# Substitutions in an antibody Fv against an endospore appendages core domain-containing protein

The starting design is an antibody Fv modelled against the strands and adjoining loops of an endospore appendages core domain-containing protein. Residues are numbered sequentially along each chain.

Target: MHGRKNGKQRPLCIAFPAPVSCPPCSSVCNVVCNEICGNILLNDRVMNLEIWKRGIIGKSTVTVAVFNSTMSNSSIKVTIIRVIGNPVEFIVPFGNTLSTTVDDAKSVIVSQENVGSTEGKYCLEVCFAVSG

Starting design: VH: QVQLQESGPGLVKPSQTLSLTCSFSGFSLASGGTNAGWIRQPSGKGLEWLAHIYFNGTKRYNPSLKSRLTISKDTSKNQVSLKITSVTAADTAVYFCAHMERGSYYYDYWGQGTLVTVSS VL: DIQMTQSTSSLSASVGDRVTITCRASQSDVYFLNWYQQKPGKAVKLLIYYINQLASGVPSRFSGSGSGTDYTLTISSLQQEDFATYFCQQTWARPWTFGQGTKLEIK

This is the structural model for those sequences.
């Protein structure tokens, strides 16, 4: 862990069984989160869309929310590729919004389960640690 | 275990219709969790994707052969079929069927293939 | 259409060698890129899916990597049973397409 710098310092307290009091935290990991939202349009020409790709070296935690419009005729498959480990996958039926949070994410892909016209929206919250 | 077995006519005359059947065992096509595809390989050549049928019965074809191809599914027989009309010597190949789990984009189980020769 | 090119049609290697087989896509962002093994008279076997995901039951000596237009299958220590033809495939855009295949021959 390289040197700690604090642009925003939040003391962290860990509660232990009684009678341990929470010690004051004298160092802080700064977490930066960015929100990224966009539209999804999938069809025979664009069956798959990478909506986010990790652009920096370091771990990113991604919360993915995908809305599939009632006007769609296919479910959206969301695939979150991790740096290490199996992909995390889930299905969003039309008319619904589903979400998940994945550690150490590398990319997020939206795909049709079958063919047709599919429209929706996505929002991502991408969080990573920075040293100040 | 998921297993697939192709069956076909072996020999077909030019201009006739080639009919192929893929029998599935180890799971049910009626379950709604399975897509299937057909791939062929001419002798000494690479693999060519022909057709795909989705869990809900939706079908897609290789555009280069689309007018001649028909894929279908019979869940009561646990079978997927392919027909190719107006065959020529260029259709001589080993034909494979393959399984794809719903929502996936890779063929995880294949049959052993069946050779079809188009000859007069 | 996305064309997949395996420029090497045949490779010779010895048991124990590290072997790398390459595949080039005609466009970038082909994230659904799969590798298959074909042996004569046998069903085609999935090895790697989505560039680098090892399929169930496949030995860990097989690995995949790649980005942009260039993708590789690596066998870290070649075994006798690895004599086969290897194909890459993309399922990113229809029509789904395969490379021409690379035949691996053991010296």
């Amino acid at each position: 862990m390289h040197g700690r710098k604090n642009g925003k310092q939040r003391p962290l307290c860990i509660a232990f069984p009684a009678p341990v009091s929470c010690p004051p935290c004298s160092s802080v990991c700064n977490v930066v989160c960015n929100e990224i939202c966009g539209n999804i349009l999938l069809n025979d020409r664009v069956m798959n869309l990478e909506i986010w790709k990790r652009g920096i070296i370091g771990k990113s935690t991604v919360t993915v929310a995908v809305f599939n419009s009632t006007m769609s005729n296919s479910s959206i498959k969301v695939t979150i590729i991790r740096v290490i480990g199996n992909p995390v996958e889930f299905i969003v039926p039309f008319g619904n919004t589903l979400s998940t949070t994945v550690d150490d994410a590398k990319s997020v892909i939206v795909s049709q389960e079958n063919v047709g016209s599919t429209e929706g929206k996505y929002c991502l919250e991408v969080c990573f640690a920075v040293s100040g | 275990q998921v297993q697939l077995q192709e069956s076909g006519p072996g020999l077909v005359k030019p201009s006739q219709t080639l009919s192929l059947t893929c029998s599935f065992s180890g799971f049910s096509l009626a379950s709604g969790g399975t897509n299937a595809g057909w791939i062929r390989q001419p002798s000494g050549k690479g693999l060519e994707w022909l057709a795909h049928i989705y869990f809900n019965g939706t079908k897609r074809y290789n555009p280069s052969l689309k007018s001649r191809l028909t894929i279908s599914k019979d869940t009561s027989k646990n079978q997927v079929s392919l027909k190719i009309t107006s065959v020529t010597a260029a259709d001589t190949a080993v034909y494979f069927c393959a399984h794809m789990e719903r929502g996936s984009y890779y063929y995880d189980y294949w049959g052993q293939g069946t050779l079809v020769t188009v000859s007069s | 259409d996305i064309q997949m090119t395996q420029s090497t049609s045949s490779l010779s290697a010895s048991v124990g060698d590290r072997v790398t087989i390459t595949c080039r896509a005609s466009q970038s962002d082909v994230y659904f890129l799969n590798w298959y093994q074909q042996k004569p008279g046998k069903a085609v076997k999935l090895l790697i899916y989505y560039i680098n995901q090892l399929a169930s039951g496949v030995p860990s000596r097989f690995s995949g990597s790649g980005s942009g237009t260039d993708y590789t299958l690596t066998i870290s220590s070649l075994q006798q049973e690895d004599f086969a033809t290897y194909f890459c495939q993309q399922t990113w855009a229809r029509p789904w397409t395969f490379g021409q295949g690379t035949k691996l021959e053991i010296k």

The heavy chain covers the target's E113–V115 loop, with CDR-H2 lying against it and R102 of CDR-H3 pairing with target E113. Light-chain Y31, F32 and W92 rest on the strands around target N48 and I109. Heavy-chain R60 and light-chain R94 both form salt bridges with target D44.

All structures and effects described here are computed predictions, assessed at the binding interface, rather than measurements. Each step makes one substitution in the current lead, initially the starting design.

## Light-chain W92L

With light-chain W92L, the binder is predicted to bind far more weakly than the current lead. The tryptophan, in CDR-L3, lies against target N48, L49 and I109 and makes a backbone hydrogen bond to N48. The leucine variant cannot be placed reliably, so the need for a broad ring here is only an inference.

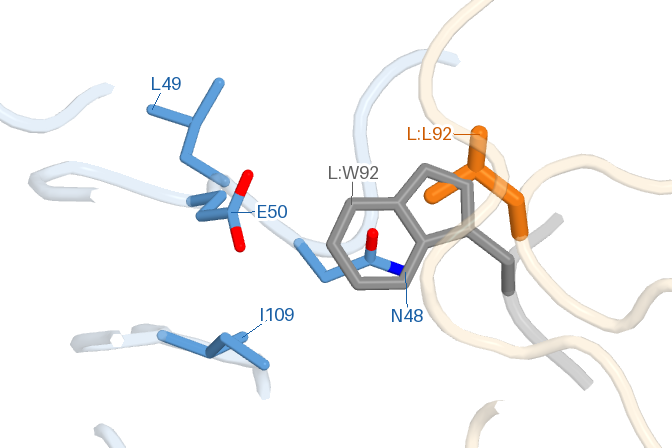
Light-chain W92L beside target N48, L49, E50 and I109, with the old side chain gray, the new one orange and target residues blue. These views use one predicted model apiece and draw its polar contacts as dashes; the text follows the consensus of the predictions, so the two can differ.

## Heavy-chain Y54F

In silico, the heavy-chain Y54F variant's affinity is on par with that of the current lead, which stays. The CDR-H2 tyrosine touches target E113, N114 and V115, and phenylalanine keeps the latter two contacts. The hydroxyl appears to add little.

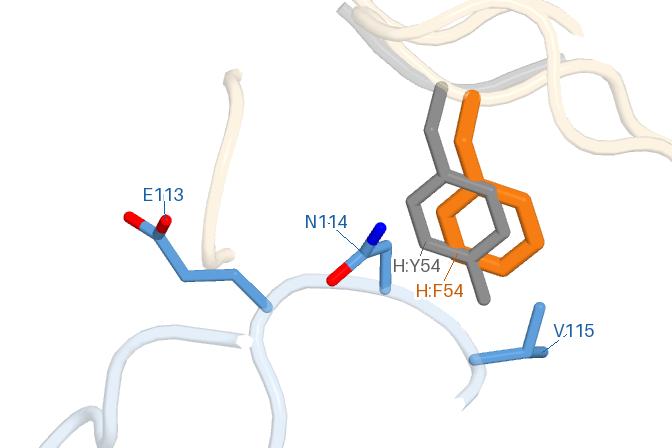
Heavy-chain Y54F with target E113, N114 and V115.

## Heavy-chain K59T

The binder with heavy-chain K59T is predicted to outbind the current lead and takes its place. Neither side chain makes a lasting target contact from this CDR-H2 position, and elsewhere light-chain F32 loses touch with target I109. The substitution removes a positive charge, but the contacts do not explain the gain.

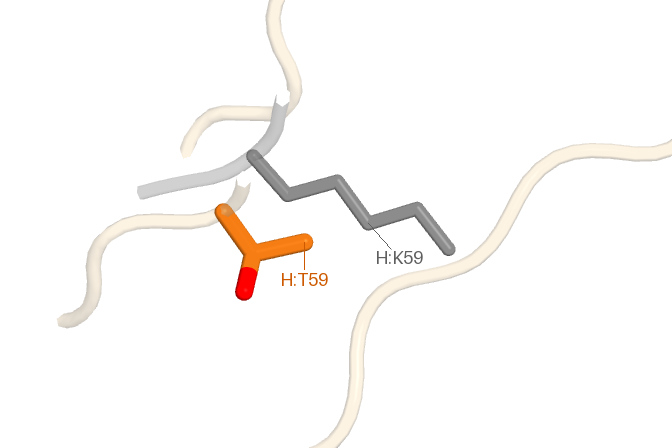
Heavy-chain K59T, with no target residue near enough to draw.

## Light-chain D29N

Light-chain D29N gives a binder expected to bind about as strongly as the current lead, and it is not kept. The CDR-L1 aspartate forms a salt bridge with target K53, which neutral asparagine only grazes. Target E50 lies near the aspartate in the starting model, so removing the charge may give up a repulsion along with an attraction.

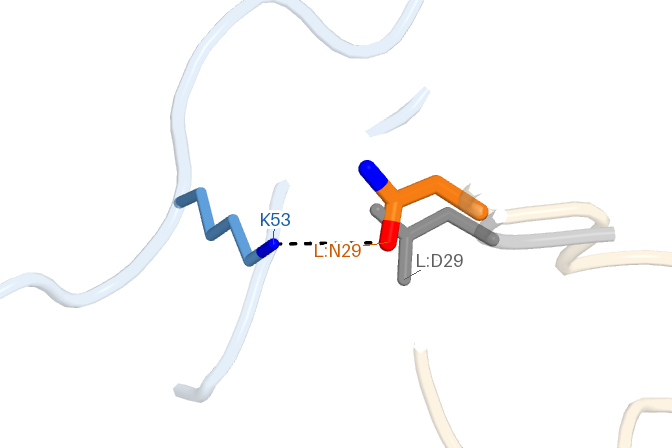
Light-chain D29N with target K53.

## Light-chain W92F

The light-chain W92F variant's computed affinity declines sharply relative to the current lead. Phenylalanine preserves the backbone hydrogen bond and packing with target N48 but no longer reaches I109. New contacts arise elsewhere without compensating: heavy-chain Y105 meets target N48, and light-chain Y31 and F32 meet target S107 and I109, respectively. Together with W92L, this suggests that the site needs tryptophan's full double ring.

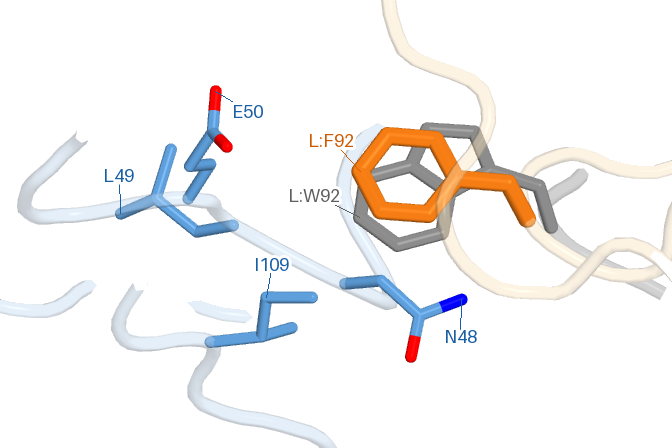
Light-chain W92F with target N48, L49, E50 and I109.

## Heavy-chain G103D

The binder with heavy-chain G103D underperforms the current lead by a wide predicted margin. This CDR-H3 position keeps its backbone hydrogen bond to target K77, but the new carboxylate sits close to that of target E113. Heavy-chain Y54 also loses contact with target N114. Repulsion between the acids is a likely cause of the decline, and losing glycine's flexibility may contribute.

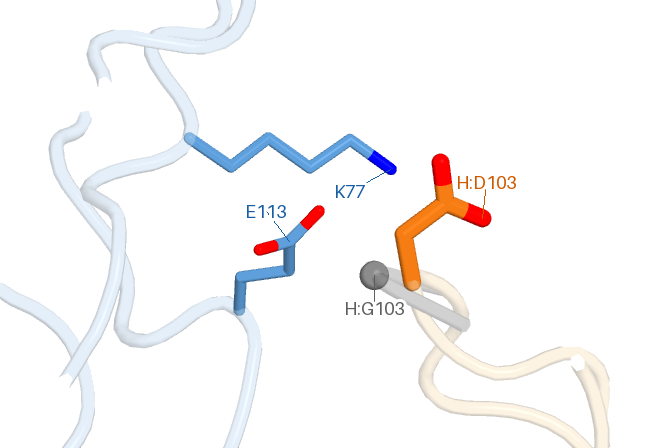
Heavy-chain G103D with target K77 and E113.

## Heavy-chain Y54T

With heavy-chain Y54T, modelled binding is much weaker than in the current lead. The lead's tyrosine rests against target N114 and V115, whereas the shorter threonine reaches only N114. Since phenylalanine is tolerated, the useful feature seems to be an aromatic ring that also covers the nonpolar valine.

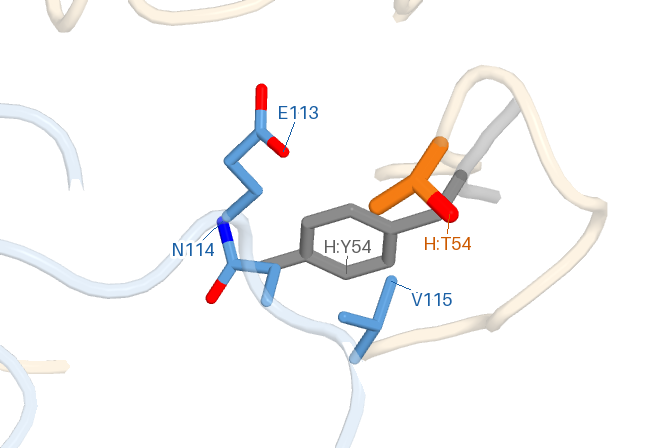
Heavy-chain Y54T with target E113, N114 and V115.

## Heavy-chain N56Y

In silico, the heavy-chain N56Y variant's affinity declines relative to the current lead. The CDR-H2 asparagine hydrogen-bonds to target N114, while tyrosine merely leans against it. A small polar amide probably suits the target's amide better than a bulky ring does.

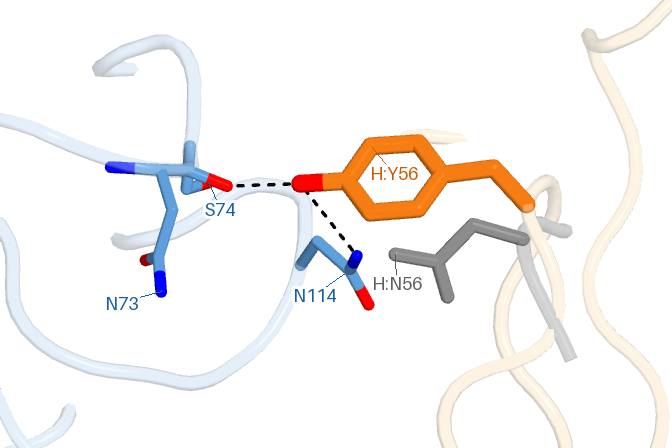
Heavy-chain N56Y with target N73, S74 and N114.

## Heavy-chain R102F

The binder with heavy-chain R102F is predicted to fall far short of the current lead. Arginine forms a salt bridge with target E113, which an uncharged ring cannot do. That loss is a plausible cause, although the variant's pose is too uncertain to show its contacts.

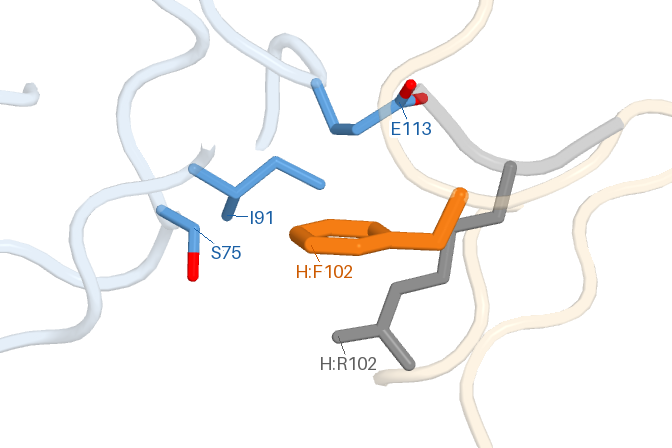
Heavy-chain R102F with target S75, I91 and E113.

## Heavy-chain R60A

Heavy-chain R60A gives a binder predicted to bind more strongly than the current lead, and it is carried forward with K59T. Alanine gives up this CDR-H2 arginine's salt bridge to target D44 and most of its contact with V115. Nearby, however, heavy-chain Y54 and N56 gain packing against target E113 and N114, respectively, and heavy-chain T58 gains a hydrogen bond to the backbone of target V115. Removing the long side chain may let CDR-H2 settle against the target loop.

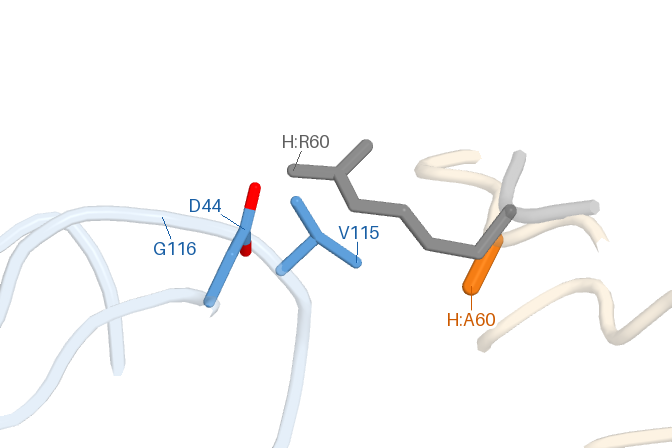
Heavy-chain R60A with target D44, V115 and G116.

## Heavy-chain T58S

The heavy-chain T58S variant's computed affinity is level with that of the current lead, so threonine stays. Serine retains a hydroxyl and the hydrogen bond to the backbone of target V115, but loses the packing against that residue. Threonine's methyl group appears dispensable.

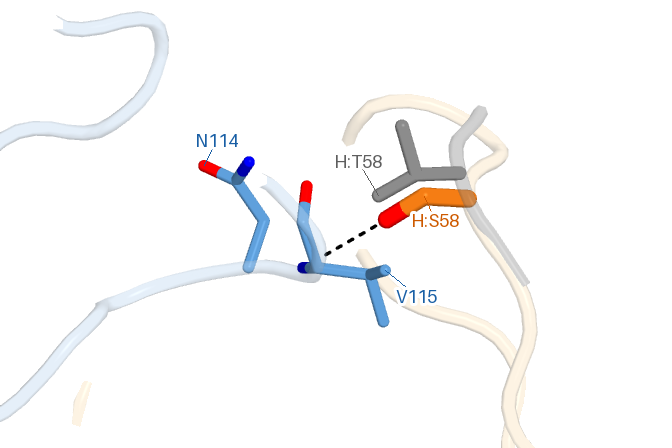
Heavy-chain T58S with target N114 and V115.

## Heavy-chain T58L

The binder with heavy-chain T58L roughly matches the current lead in predicted affinity and is not adopted. Leucine keeps the packing against target V115 and loses the hydrogen bond. Packing also lapses between heavy-chain Y54 and target E113, and between heavy-chain F55 and N56 and target N114. Taken with T58S, this suggests that neither of threonine's interactions is essential by itself.

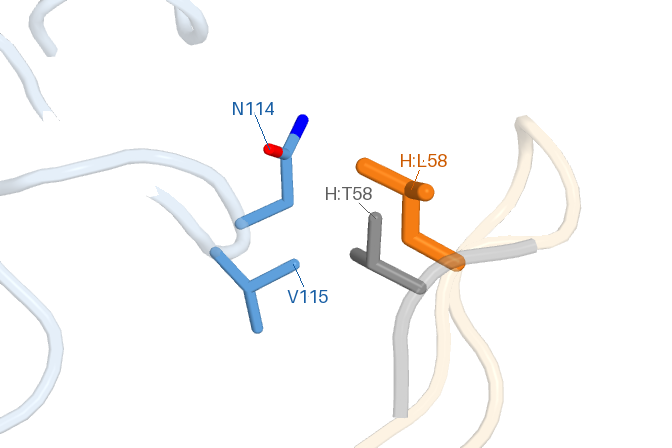
Heavy-chain T58L with target N114 and V115.

## Heavy-chain R102L

With heavy-chain R102L, the binder is expected to bind far more weakly than the current lead. Leucine only brushes target E113, where arginine both packs and forms a salt bridge, and heavy-chain F55 loses its contacts with target E113 and N114. Aromatic and aliphatic replacements both fare badly, which points to a need for arginine's charge and reach.

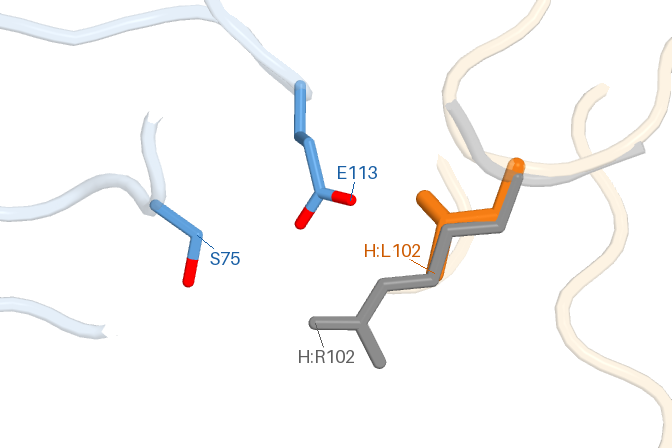
Heavy-chain R102L with target S75 and E113.

## Light-chain R94F

In silico, the light-chain R94F variant's affinity improves over the current lead, and it becomes the new lead. Phenylalanine drops this CDR-L3 position's salt bridge to target D44, keeps its contact with M47 and adds one with V115. Light-chain W92 regains contact with target L49. Meanwhile, heavy-chain T58 loses its hydrogen bond, and heavy-chain Y105 and light-chain W96 no longer pack against target M47. A ring spanning two nonpolar target side chains apparently outweighs these losses.

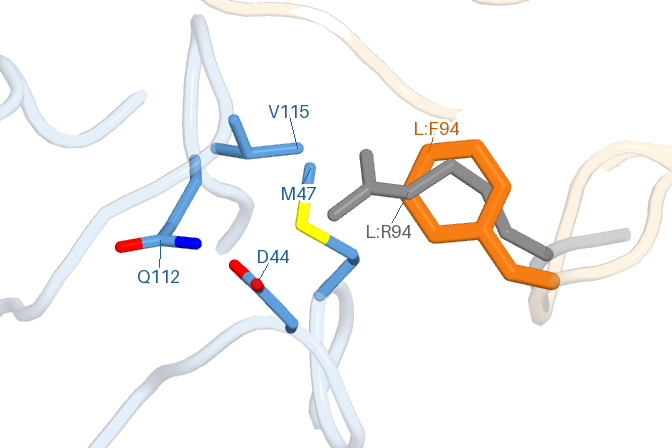
Light-chain R94F with target D44, M47, Q112 and V115.

## Heavy-chain S104W

The binder with heavy-chain S104W is predicted to roughly match the current lead, which is retained. Serine and tryptophan alike make only glancing contact with target K77 from this CDR-H3 position, so the added bulk seems to find nothing useful to cover.

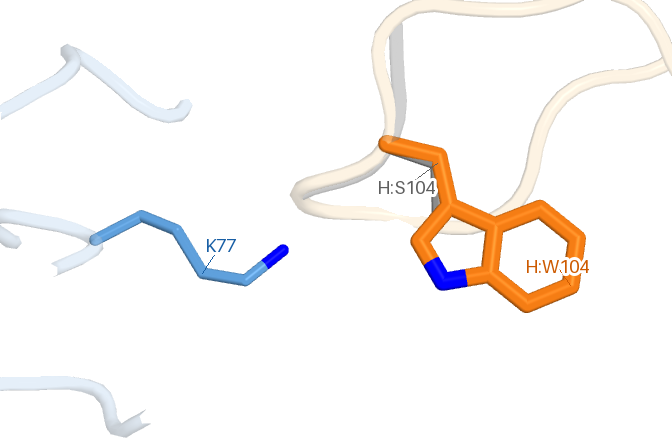
Heavy-chain S104W with target K77.

## The resulting design and what the target favors

The highest-ranked variant carries heavy-chain K59T/R60A and light-chain R94F. It is predicted to bind far more strongly than the starting design, and its interface is modelled with confidence.

Final design: VH: QVQLQESGPGLVKPSQTLSLTCSFSGFSLASGGTNAGWIRQPSGKGLEWLAHIYFNGTTAYNPSLKSRLTISKDTSKNQVSLKITSVTAADTAVYFCAHMERGSYYYDYWGQGTLVTVSS VL: DIQMTQSTSSLSASVGDRVTITCRASQSDVYFLNWYQQKPGKAVKLLIYYINQLASGVPSRFSGSGSGTDYTLTISSLQQEDFATYFCQQTWAFPWTFGQGTKLEIK

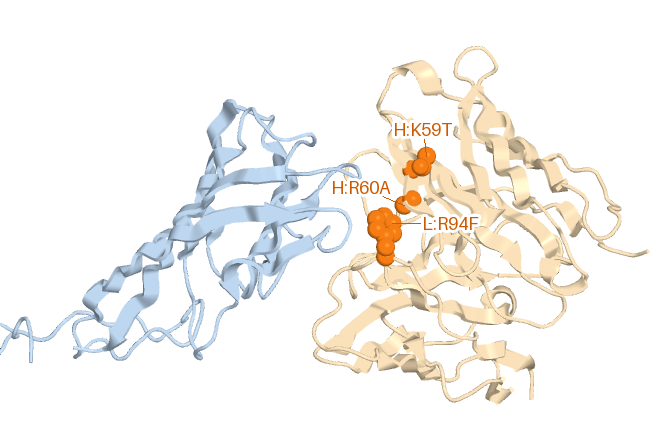
The whole final complex, with the target pale blue, the binder pale orange and the side chains that differ from the start as orange spheres.

The predictions favor a binder built around three side chains: tryptophan at light-chain 92 across target N48, L49 and I109, arginine at heavy-chain 102 opposite target E113, and an aromatic ring at heavy-chain 54 over target N114 and V115. They also prefer alanine at heavy-chain 60 and phenylalanine at light-chain 94 to the arginines that pair with target D44. Threonine is preferred to lysine at heavy-chain 59, for reasons the contacts leave open. Light-chain 29 and heavy-chain 58 and 104 tolerate the alternatives tried without gaining from them.

The models argue against shrinking light-chain W92, removing the ring at heavy-chain 54, making heavy-chain 102 nonpolar, placing an acid at heavy-chain 103, or replacing heavy-chain N56 with a bulky ring. Overall, they favor keeping the charge pair at target E113, while those at target D44 can be traded for packing around target M47 and the E113–V115 loop.